# Fitting a minibinder to a DUF1285 protein

How can a small protein cover a greasy surface without stranding the polar groups around it? That is the problem posed by this DUF1285 domain-containing protein from a Hyphomonadaceae bacterium, where nonpolar side chains lie among charged residues and exposed backbone. The binder has 87 residues, with a long N-terminal loop leading into three helices. Nothing here is measured: structures and binding effects alike are computed.

Target sequence: MSITTKKPIENLQDFIKVLHDDIGIAVDDKKLPPVDDWSPEHCGDIGLRISADGTWWQNGVRFTRMPLVKLFSRILRKDNDGKTYLVTPYEKVIVQVDDAPFIGIRIDCHNPGPQQNLIVTTNVGETILVSQINPLRVAINPSTREPRPYVKVRGRLEALLLRAPFYELVEYGVAKGNKFGIYSNGTFFEVDSLNE

Starting binder: MARFDFDGDDLDGPMPPAMRKAMRAALEALRRAKASRGTPDHDYHLRQLQDAIEGLQDLLKKAKNRGDRLQLGIVLIYLDQYRKELQ

Structure prediction before any mutation:
């Protein structure tokens, strides 16, 4: 996988690579774009969809370029109308989101016990401390009766935890009264009720 | 309804030649502005970078393809951020 230094710049991905390779600027080392500051008047649609498994699609075709997915994920915003957009100062573009726009693919527990911290890693490489600011909530799918655990990423955007990391998270749980839940960053998050 | 509304790779295919040329020019202007920090020529190179950014904005205004507009919008977010850091 050798990349020449004289490759043409054809698109955004090439632009970002030249920033890194030739100018020494890594985009993912910078703070997130300030999407909440922007109120563009124009709203568009280019057929973007994030499916329930976290895969990205454009016009029914799988969008597999992960570096571009990571860049787009940094400008996601869920507005108070309940809709999700990619936002720039110049326009916003609607994204159809089948469930959650992020997927929690790994959980790590630091300092297990009463003062433990649970860290979720997303499919786009973001890490999230489960806390009052980024709370865990567990919904129950009424059709399947399976738990659907979400962690807040930022704003109104959430990550859906995969089954395996969710079960690992549950290993750190404790009973508290008639509830089962998990402490993280000093806050108890209910996962289930123990009344049977 | 435009004949090119769907071609299956609007986001990850090549952008129009004028946009590609303008992106390369903006990257070169950024490199020169960064290298000129602490020299008497720094303000000149910052102005050249600003001019390149404005050229990309003009291309964005004329662009009809929404994928190209989105990609240019993201390019401009980062160019403006780095221009501000160099001031």
């Amino acid at each position: 996988m050798s990349i020449t230094t004289k490759k043409p710049i054809e698109n955004l991905q090439d632009f970002i690579k030249v920033l890194h390779d030739d100018i020494g600027i890594a985009v993912d080392d910078k703070k997130l774009p300030p999407v909440d500051d922007w109120s563009p008047e124009h709203c568009g649609d280019i057929g973007l969809r994030i499916s329930a498994d976290g895969t990205w699609w454009q016009n029914g075709v799988r969008f597999t370029r992960m570096p571009l997915v990571k860049l787009f994920s940094r400008i996601l915003r869920k507005d108070n109308d309940g809709k999700t957009y990619l936002v720039t100062p110049y326009e916003k573009v609607i994204v159809q989101v089948d469930d959650a726009p992020f997927i929690g693919i790994r959980i790590d527990c630091h300092n297990p016990g009463p003062q433990q911290n649970l860290i979720v890693t997303t499919n786009v490489g973001e890490t999230i401390l489960v806390s009052q600011i980024n709370p865990l909530r567990v919904a129950i799918n009424p059709s399947t009766r399976e738990p659907r655990p979400y962690v807040k990423v930022r704003g109104r955007l959430e990550a859906l935890l995969l089954r395996a990391p969710f079960y690992e998270l549950v290993e750190y749980g404790v009973a508290k009264g008639n509830k089962f839940g998990i402490y993280s960053n000093g806050t108890f998050f209910e996962v289930d009720s123990l009344n049977e | 309804m435009a004949r090119f509304d769907f071609d299956g790779d609007d986001l990850d295919g090549p952008m129009p030649p004028a946009m590609r040329k303008a992106m390369r020019a903006a990257l070169e202007a950024l490199r020169r502005a960064k290298a000129s920090r602490g020299t008497p020529d720094h303000d000149y190179h910052l102005r050249q970078l600003q001019d390149a950014i404005e050229g990309l904005q003009d291309l964005l205004k004329k662009a009809k393809n929404r994928g190209d507009r989105l990609q240019l919008g993201i390019v401009l977010i980062y160019l403006d951020q780095y221009r501000k850091e160099l001031q």

Each variant mutates the baseline, the best binder so far, and is compared with it.

## Helix 3 and its surroundings

Are arginine 20 to glutamine, arginine 66 to glycine and valine 75 to alanine likely to make the binder stickier? Yes, likely stickier, and this variant becomes the baseline. Gln20 still lies against target Ile9 and Glu10, and Ala75 against target Phe15. Gly66 gives up packing on target Gly44 and Ile46, while binder Asp12 gains a salt bridge to target Arg65. Less bulk may let the partners settle together, though no single mutation can claim the gain.

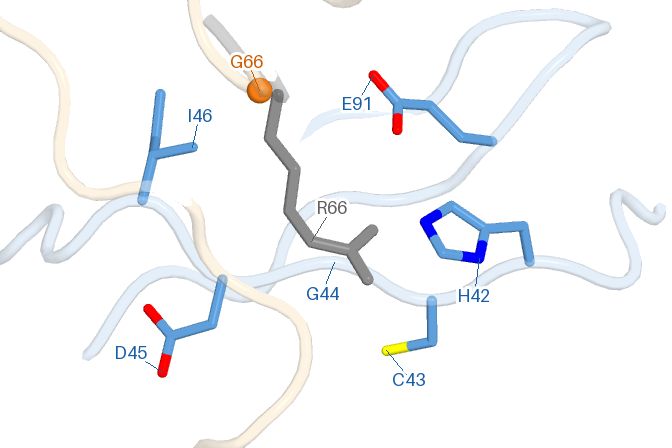
Arginine 66 to glycine near target Gly44, Ile46 and Glu91, with the old side chain gray, the new orange and target residues blue. In every panel, a dashed line is a polar contact in that particular model; the text follows the consensus of the predictions, so the two can differ.

Do glutamate 28 to serine, lysine 34 to leucine and isoleucine 77 to tryptophan compromise binding? Yes, in the prediction. Position 28 stays out of contact, but Leu34 cannot make lysine's hydrogen bond to the target's Ile23 backbone. Trp77 keeps target Pro33 and Trp38 but trades Thr88 and Pro89 for Pro34, perhaps fitting that hollow poorly.

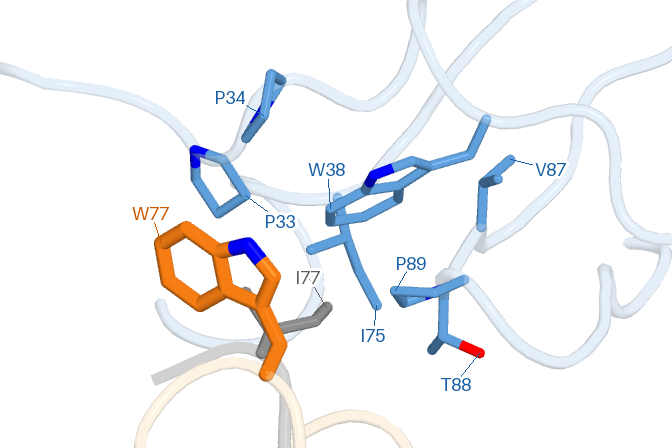
Isoleucine 77 to tryptophan among target Pro33, Pro34, Trp38, Thr88 and Pro89.

Weaker or stronger: the binder with aspartate 7 to glutamate, leucine 60 to arginine and tyrosine 82 to phenylalanine? Neither, by prediction. Position 7 remains unengaged, and Arg60 rests on target Tyr90 as leucine does. Phe82 adds target Leu19 and Lys30 to its Ile25 contact, to no net benefit.

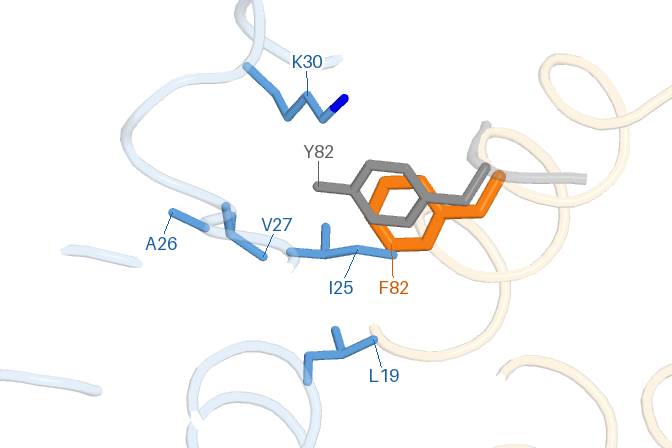
Tyrosine 82 to phenylalanine beside target Leu19, Ile25 and Lys30.

How do phenylalanine 6 to tyrosine, glutamate 28 to aspartate and arginine 69 to alanine affect predicted affinity? Not discernibly. Tyr6 and Asp28, previously unengaged positions, only graze the target. Ala69 forfeits the salt bridge to target Glu91, suggesting that this pairing is not essential.

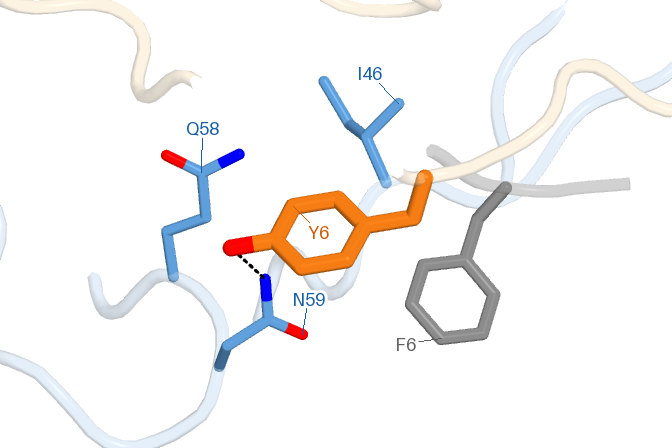
Phenylalanine 6 to tyrosine near target Ile46, Gln58 and Asn59, with the old binder overlaid on the new pose.

## Helix 1 and the loop before it

Are glutamine 20 to tyrosine, methionine 23 to tryptophan and tyrosine 78 to methionine likely to add stickiness? No, the binder is likely far less sticky. Tyr20 swaps target Glu10 for Pro8, Trp23 spreads from target Ile9 and Phe15 onto Asn11 and Leu12, and Met78 loses a hydrogen bond to target Arg74. Binder Pro14 and Met15 also lose packing, so the two big rings may be crowding the target's N-terminal segment.

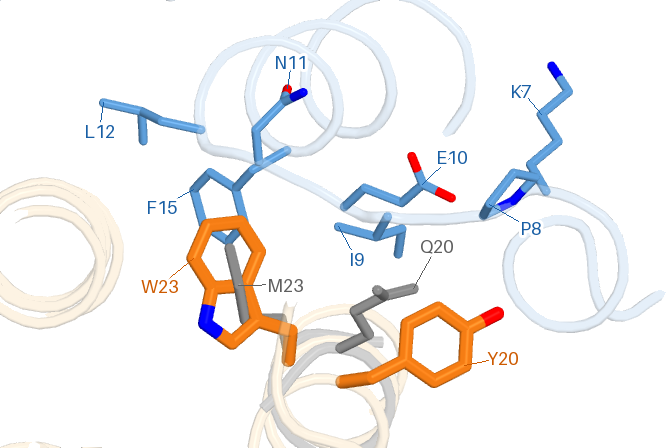
Methionine 23 to tryptophan and glutamine 20 to tyrosine along target Pro8, Ile9, Asn11 and Phe15.

Do aspartate 9 to methionine, aspartate 10 to tyrosine and isoleucine 77 to tryptophan compromise predicted binding? Yes. Met9 keeps its backbone bond to target Gln58, and Tyr10 gains packing on target Gln58 and Val61. But binder Asp12 loses its salt bridge, and Trp77 again leaves target Thr88 and Pro89. Tryptophan is now suspect, though never tested alone.

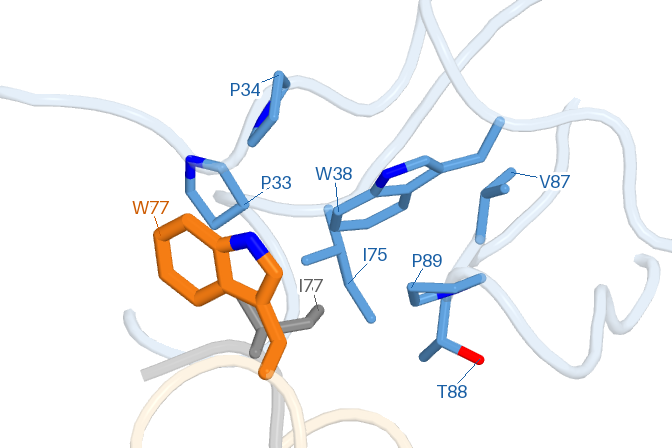
Isoleucine 77 to tryptophan near target Pro33, Trp38, Thr88 and Pro89.

Is the binder weaker or stronger with phenylalanine 6 to arginine, aspartate 9 to glutamate and leucine 30 to aspartate? Weaker, the model says. Arg6 finds no partner, and Glu9 keeps the backbone bond. Asp30 shifts from target Ile23 to Leu19, and binder Leu27 and Arg31 also lose Ile23. A carboxylate is costly to strip of water, so placing it against this greasy patch plausibly explains the loss.

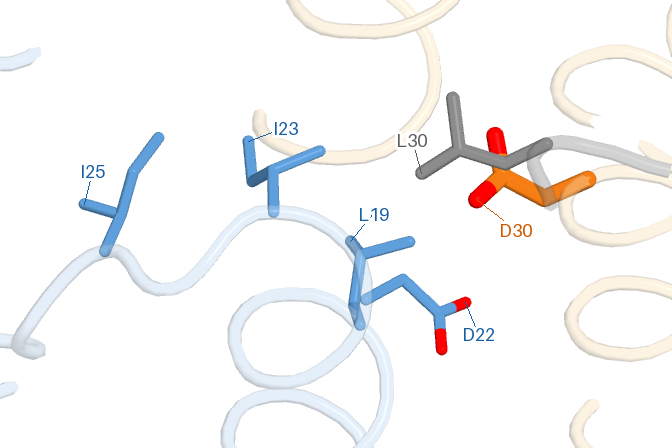
Leucine 30 to aspartate beside target Leu19, Asp22 and Ile23.

## Along helix 3

What do arginine 69 to asparagine, leucine 79 to methionine and glutamine 81 to leucine do to affinity? Predicted affinity decreases. Asn69 loses the salt bridge to target Glu91, Met79 stays on target Phe15, and Leu81 drops a faint contact with target Lys31. Since the Ala69 variant tolerates losing that bridge, the contacts leave this decline unexplained.

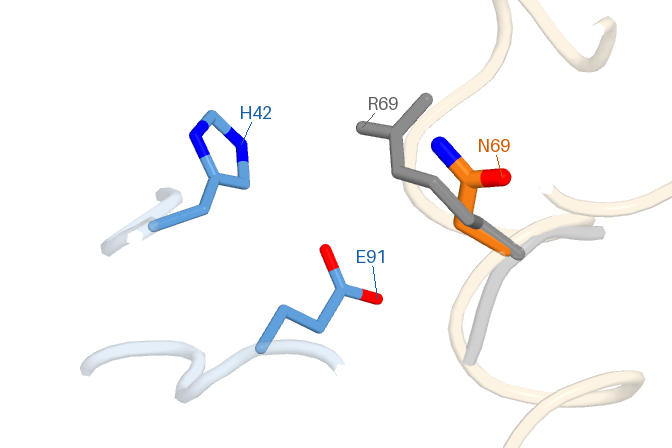
Arginine 69 to asparagine near target His42 and Glu91.

Should phenylalanine 6 to histidine, aspartate 9 to glutamate and leucine 70 to valine make the binder stickier? No, it is likely unchanged. His6 stays unengaged, and Glu9 still bonds through its backbone. Val70 exchanges target Phe72 and Leu86 for Ile46 and Val93, apparently one adequate nonpolar seat for another.

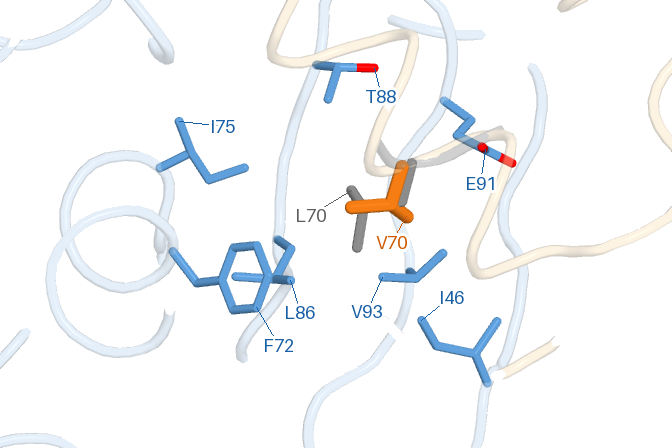
Leucine 70 to valine among target Ile46, Phe72, Leu86 and Val93.

Do phenylalanine 6 to tyrosine, aspartate 10 to asparagine and tyrosine 78 to isoleucine compromise binding? No, they are a predicted improvement, and all three enter the baseline. Tyr6 now lies along target Gly44, Asp45 and Ile46 and hydrogen-bonds to Glu91, while binder Met1 settles on target Glu41, His42 and Cys43. Asn10 makes no steady contact, and Ile78 keeps target Val27 but releases Leu71 and Arg74. The docked N-terminus may supply the gain, but the earlier Tyr6 variant shows none, so context seems to matter.

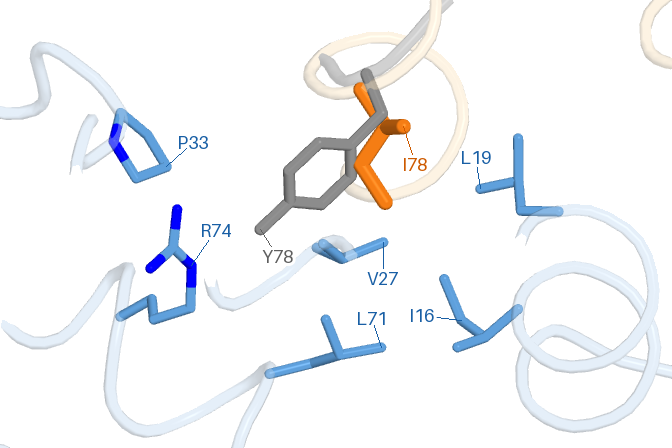
Tyrosine 78 to isoleucine near target Val27, Leu71 and Arg74.

Weaker or stronger: the binder with leucine 11 to phenylalanine, glycine 73 to asparagine and isoleucine 77 to methionine? Weaker, as modelled. Phe11 keeps target Ile46, Phe63 and Phe72 but loses a backbone bond to Arg65. Asn73 adds hydrogen bonds to target Thr88 and Glu91, while Met77 leaves target Thr88 and Pro89. Binder Met1 also loses packing, and these losses may outweigh the new bonds.

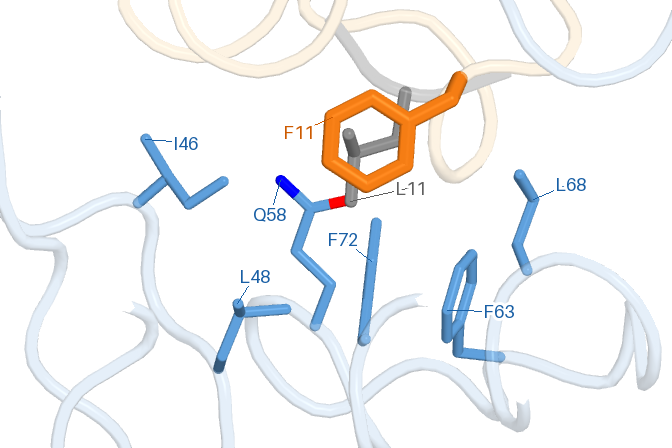
Leucine 11 to phenylalanine among target Ile46, Phe63, Leu68 and Phe72.

## The contact face of helix 1

How does affinity respond to arginine 24 to alanine, tyrosine 44 to glutamate and tyrosine 82 to serine? No discernible effect is predicted. Ala24 surrenders packing on target Thr4 and Ile9 and a bond to the Lys7 backbone. Position 44 stays clear of the target, and Ser82 replaces packing on target Ile25 with a hydrogen bond to Lys30. These peripheral contacts seem negotiable.

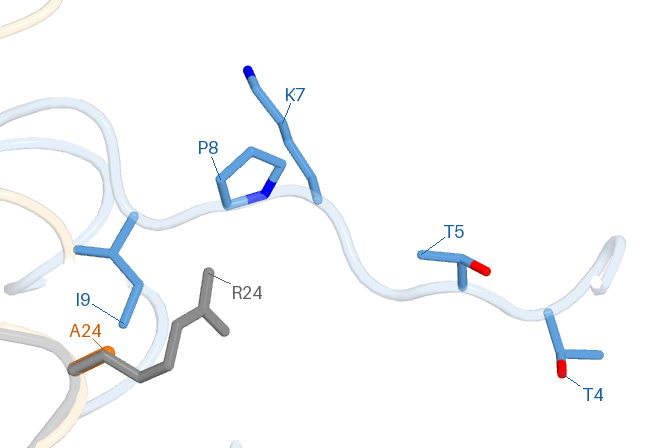
Arginine 24 to alanine beside target Thr4, Lys7 and Ile9.

Are methionine 15 to leucine, leucine 27 to alanine and lysine 34 to arginine likely to make the binder stickier? No, likely unchanged. Leu15 preserves the backbone pairing with target Glu10, and Arg34 trades the bond to target Ile23 for packing on Ile25. Ala27 keeps target Phe15 but loses Ile9, Val18, Leu19 and Ile23. The contacts do not explain why this costs so little.

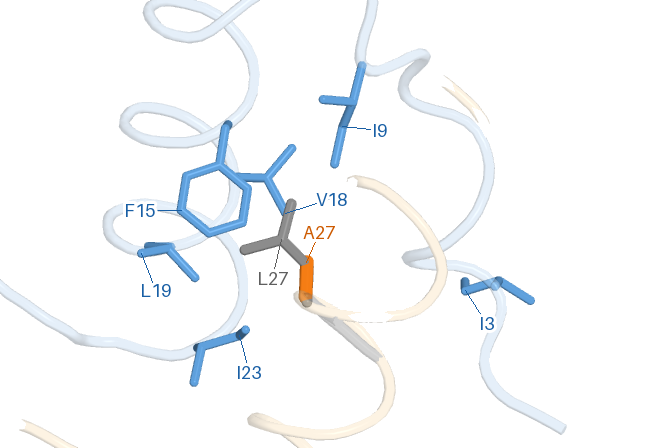
Leucine 27 to alanine facing target Ile9, Phe15, Val18, Leu19 and Ile23.

## The N-terminal loop and its helical neighbors

Do methionine 1 to valine, leucine 60 to asparagine and glycine 73 to isoleucine compromise predicted binding? Yes, severely. Val1 loses methionine's hold on target Glu41, His42, Cys43 and Lys92, and binder Ala2 and Phe4 lose their backbone bonds to Cys43. Asn60 leaves target Tyr90, while Ile73 puts bulk against target Thr88 and Glu91. The loosened N-terminus is a plausible cause, with the triggering mutation unknown.

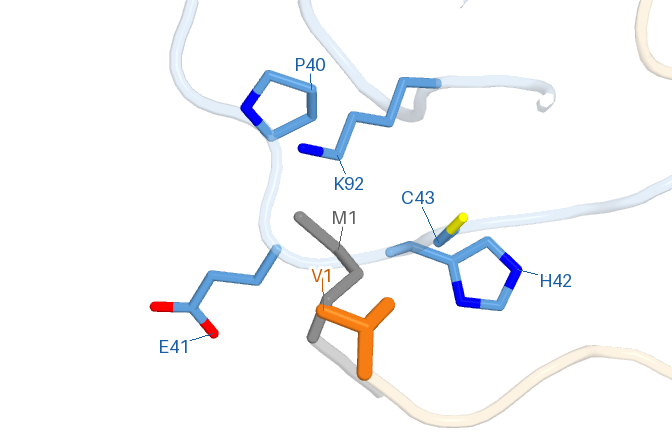
Methionine 1 to valine near target Glu41, His42, Cys43 and Lys92.

Is the binder weaker or stronger with tyrosine 6 to tryptophan, lysine 34 to tyrosine and arginine 69 to tyrosine? Much weaker, by prediction. Trp6 loses its hydrogen bond to target Glu91, and Tyr69 loses its salt bridge to the same carboxylate. Tyr34 gives up the bond to target Ile23, and binder Met1 again sheds contacts. Removing both of Glu91's partners while unsettling the N-terminus may be too much.

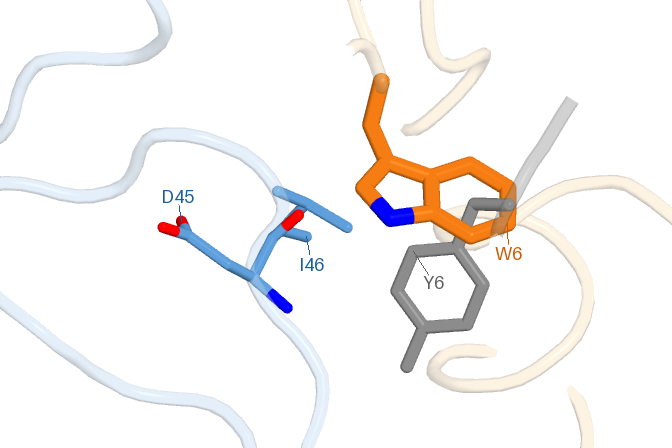
Tyrosine 6 to tryptophan beside target Asp45 and Ile46, with the old binder overlaid on the new pose.

What effect do arginine 3 to lysine, proline 14 to lysine and glutamate 85 to aspartate have on predicted affinity? None that is discernible. Position 3 still only brushes the target, and position 85 stays apart. Lys14 adds a salt bridge to target Glu10, but water competes for such pairs, which may explain the lack of gain.

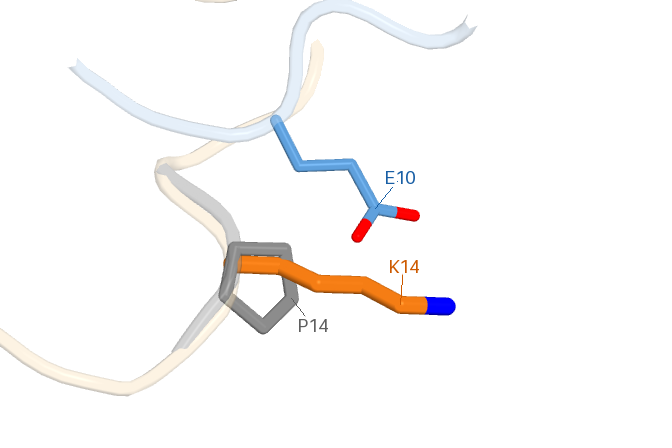
Proline 14 to lysine beside target Glu10.

Are aspartate 12 to asparagine, leucine 27 to phenylalanine and leucine 70 to histidine likely to increase stickiness? No, likely the reverse. Asn12 loses the salt bridge to target Arg65. Phe27 keeps leucine's partners and adds target Asp22, but binder Gln20 and Met23 slip off target Ile9. His70 leaves target Phe72 and Leu86 for Ile46, Val93 and a bond to Glu91. Lost charge, crowding or a polar ring in a greasy site could each contribute.

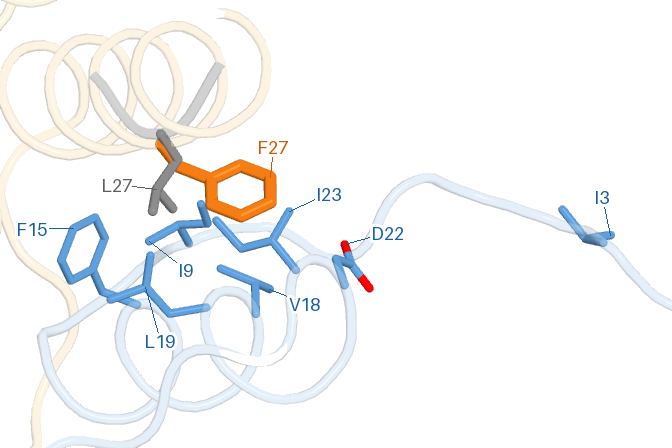
Leucine 27 to phenylalanine among target Ile9, Phe15, Leu19, Asp22 and Ile23.

## What this target wants

The best design overall has a confidently modelled interface and is predicted to bind better than the start. It carries Tyr6, Asn10, Gln20, Gly66, Ala75 and Ile78.

Final binder: MARFDYDGDNLDGPMPPAMQKAMRAALEALRRAKASRGTPDHDYHLRQLQDAIEGLQDLLKKAKNGGDRLQLGIALIILDQYRKELQ

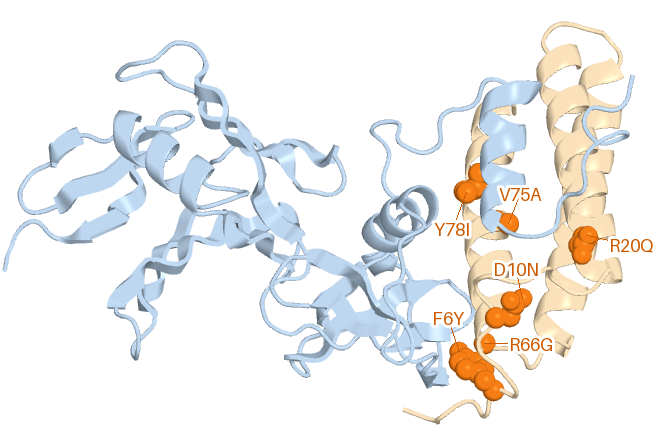
The final complex, target pale blue and binder pale orange, with side chains that differ from the start as orange spheres.

With mutations always tested in groups, individual preferences remain inferences. The predictions favor a docked N-terminus, with binder Met1 packed around target His42, the backbone of binder residues 2 and 4 paired with target Cys43, and binder Tyr6 bonded to target Glu91. They also favor keeping binder Asp12 opposite target Arg65.

Moderate-sized nonpolar side chains carry the rest: binder Leu11, Leu70 and Ile74 around target Phe72, binder Met23 and Leu27 at target Ile9 and Phe15, binder Leu30 on target Ile23, and binder Ile77 between target Trp38 and Pro89. Binder positions 27 and 70 appear to tolerate smaller nonpolar residues, and 14, 24 and 82 look flexible in their requirements.

The predictions argue against large rings at binder positions 20, 23 and 77, a negative charge at 30, replacing the glycine at 73, and any combination that pries the N-terminus loose.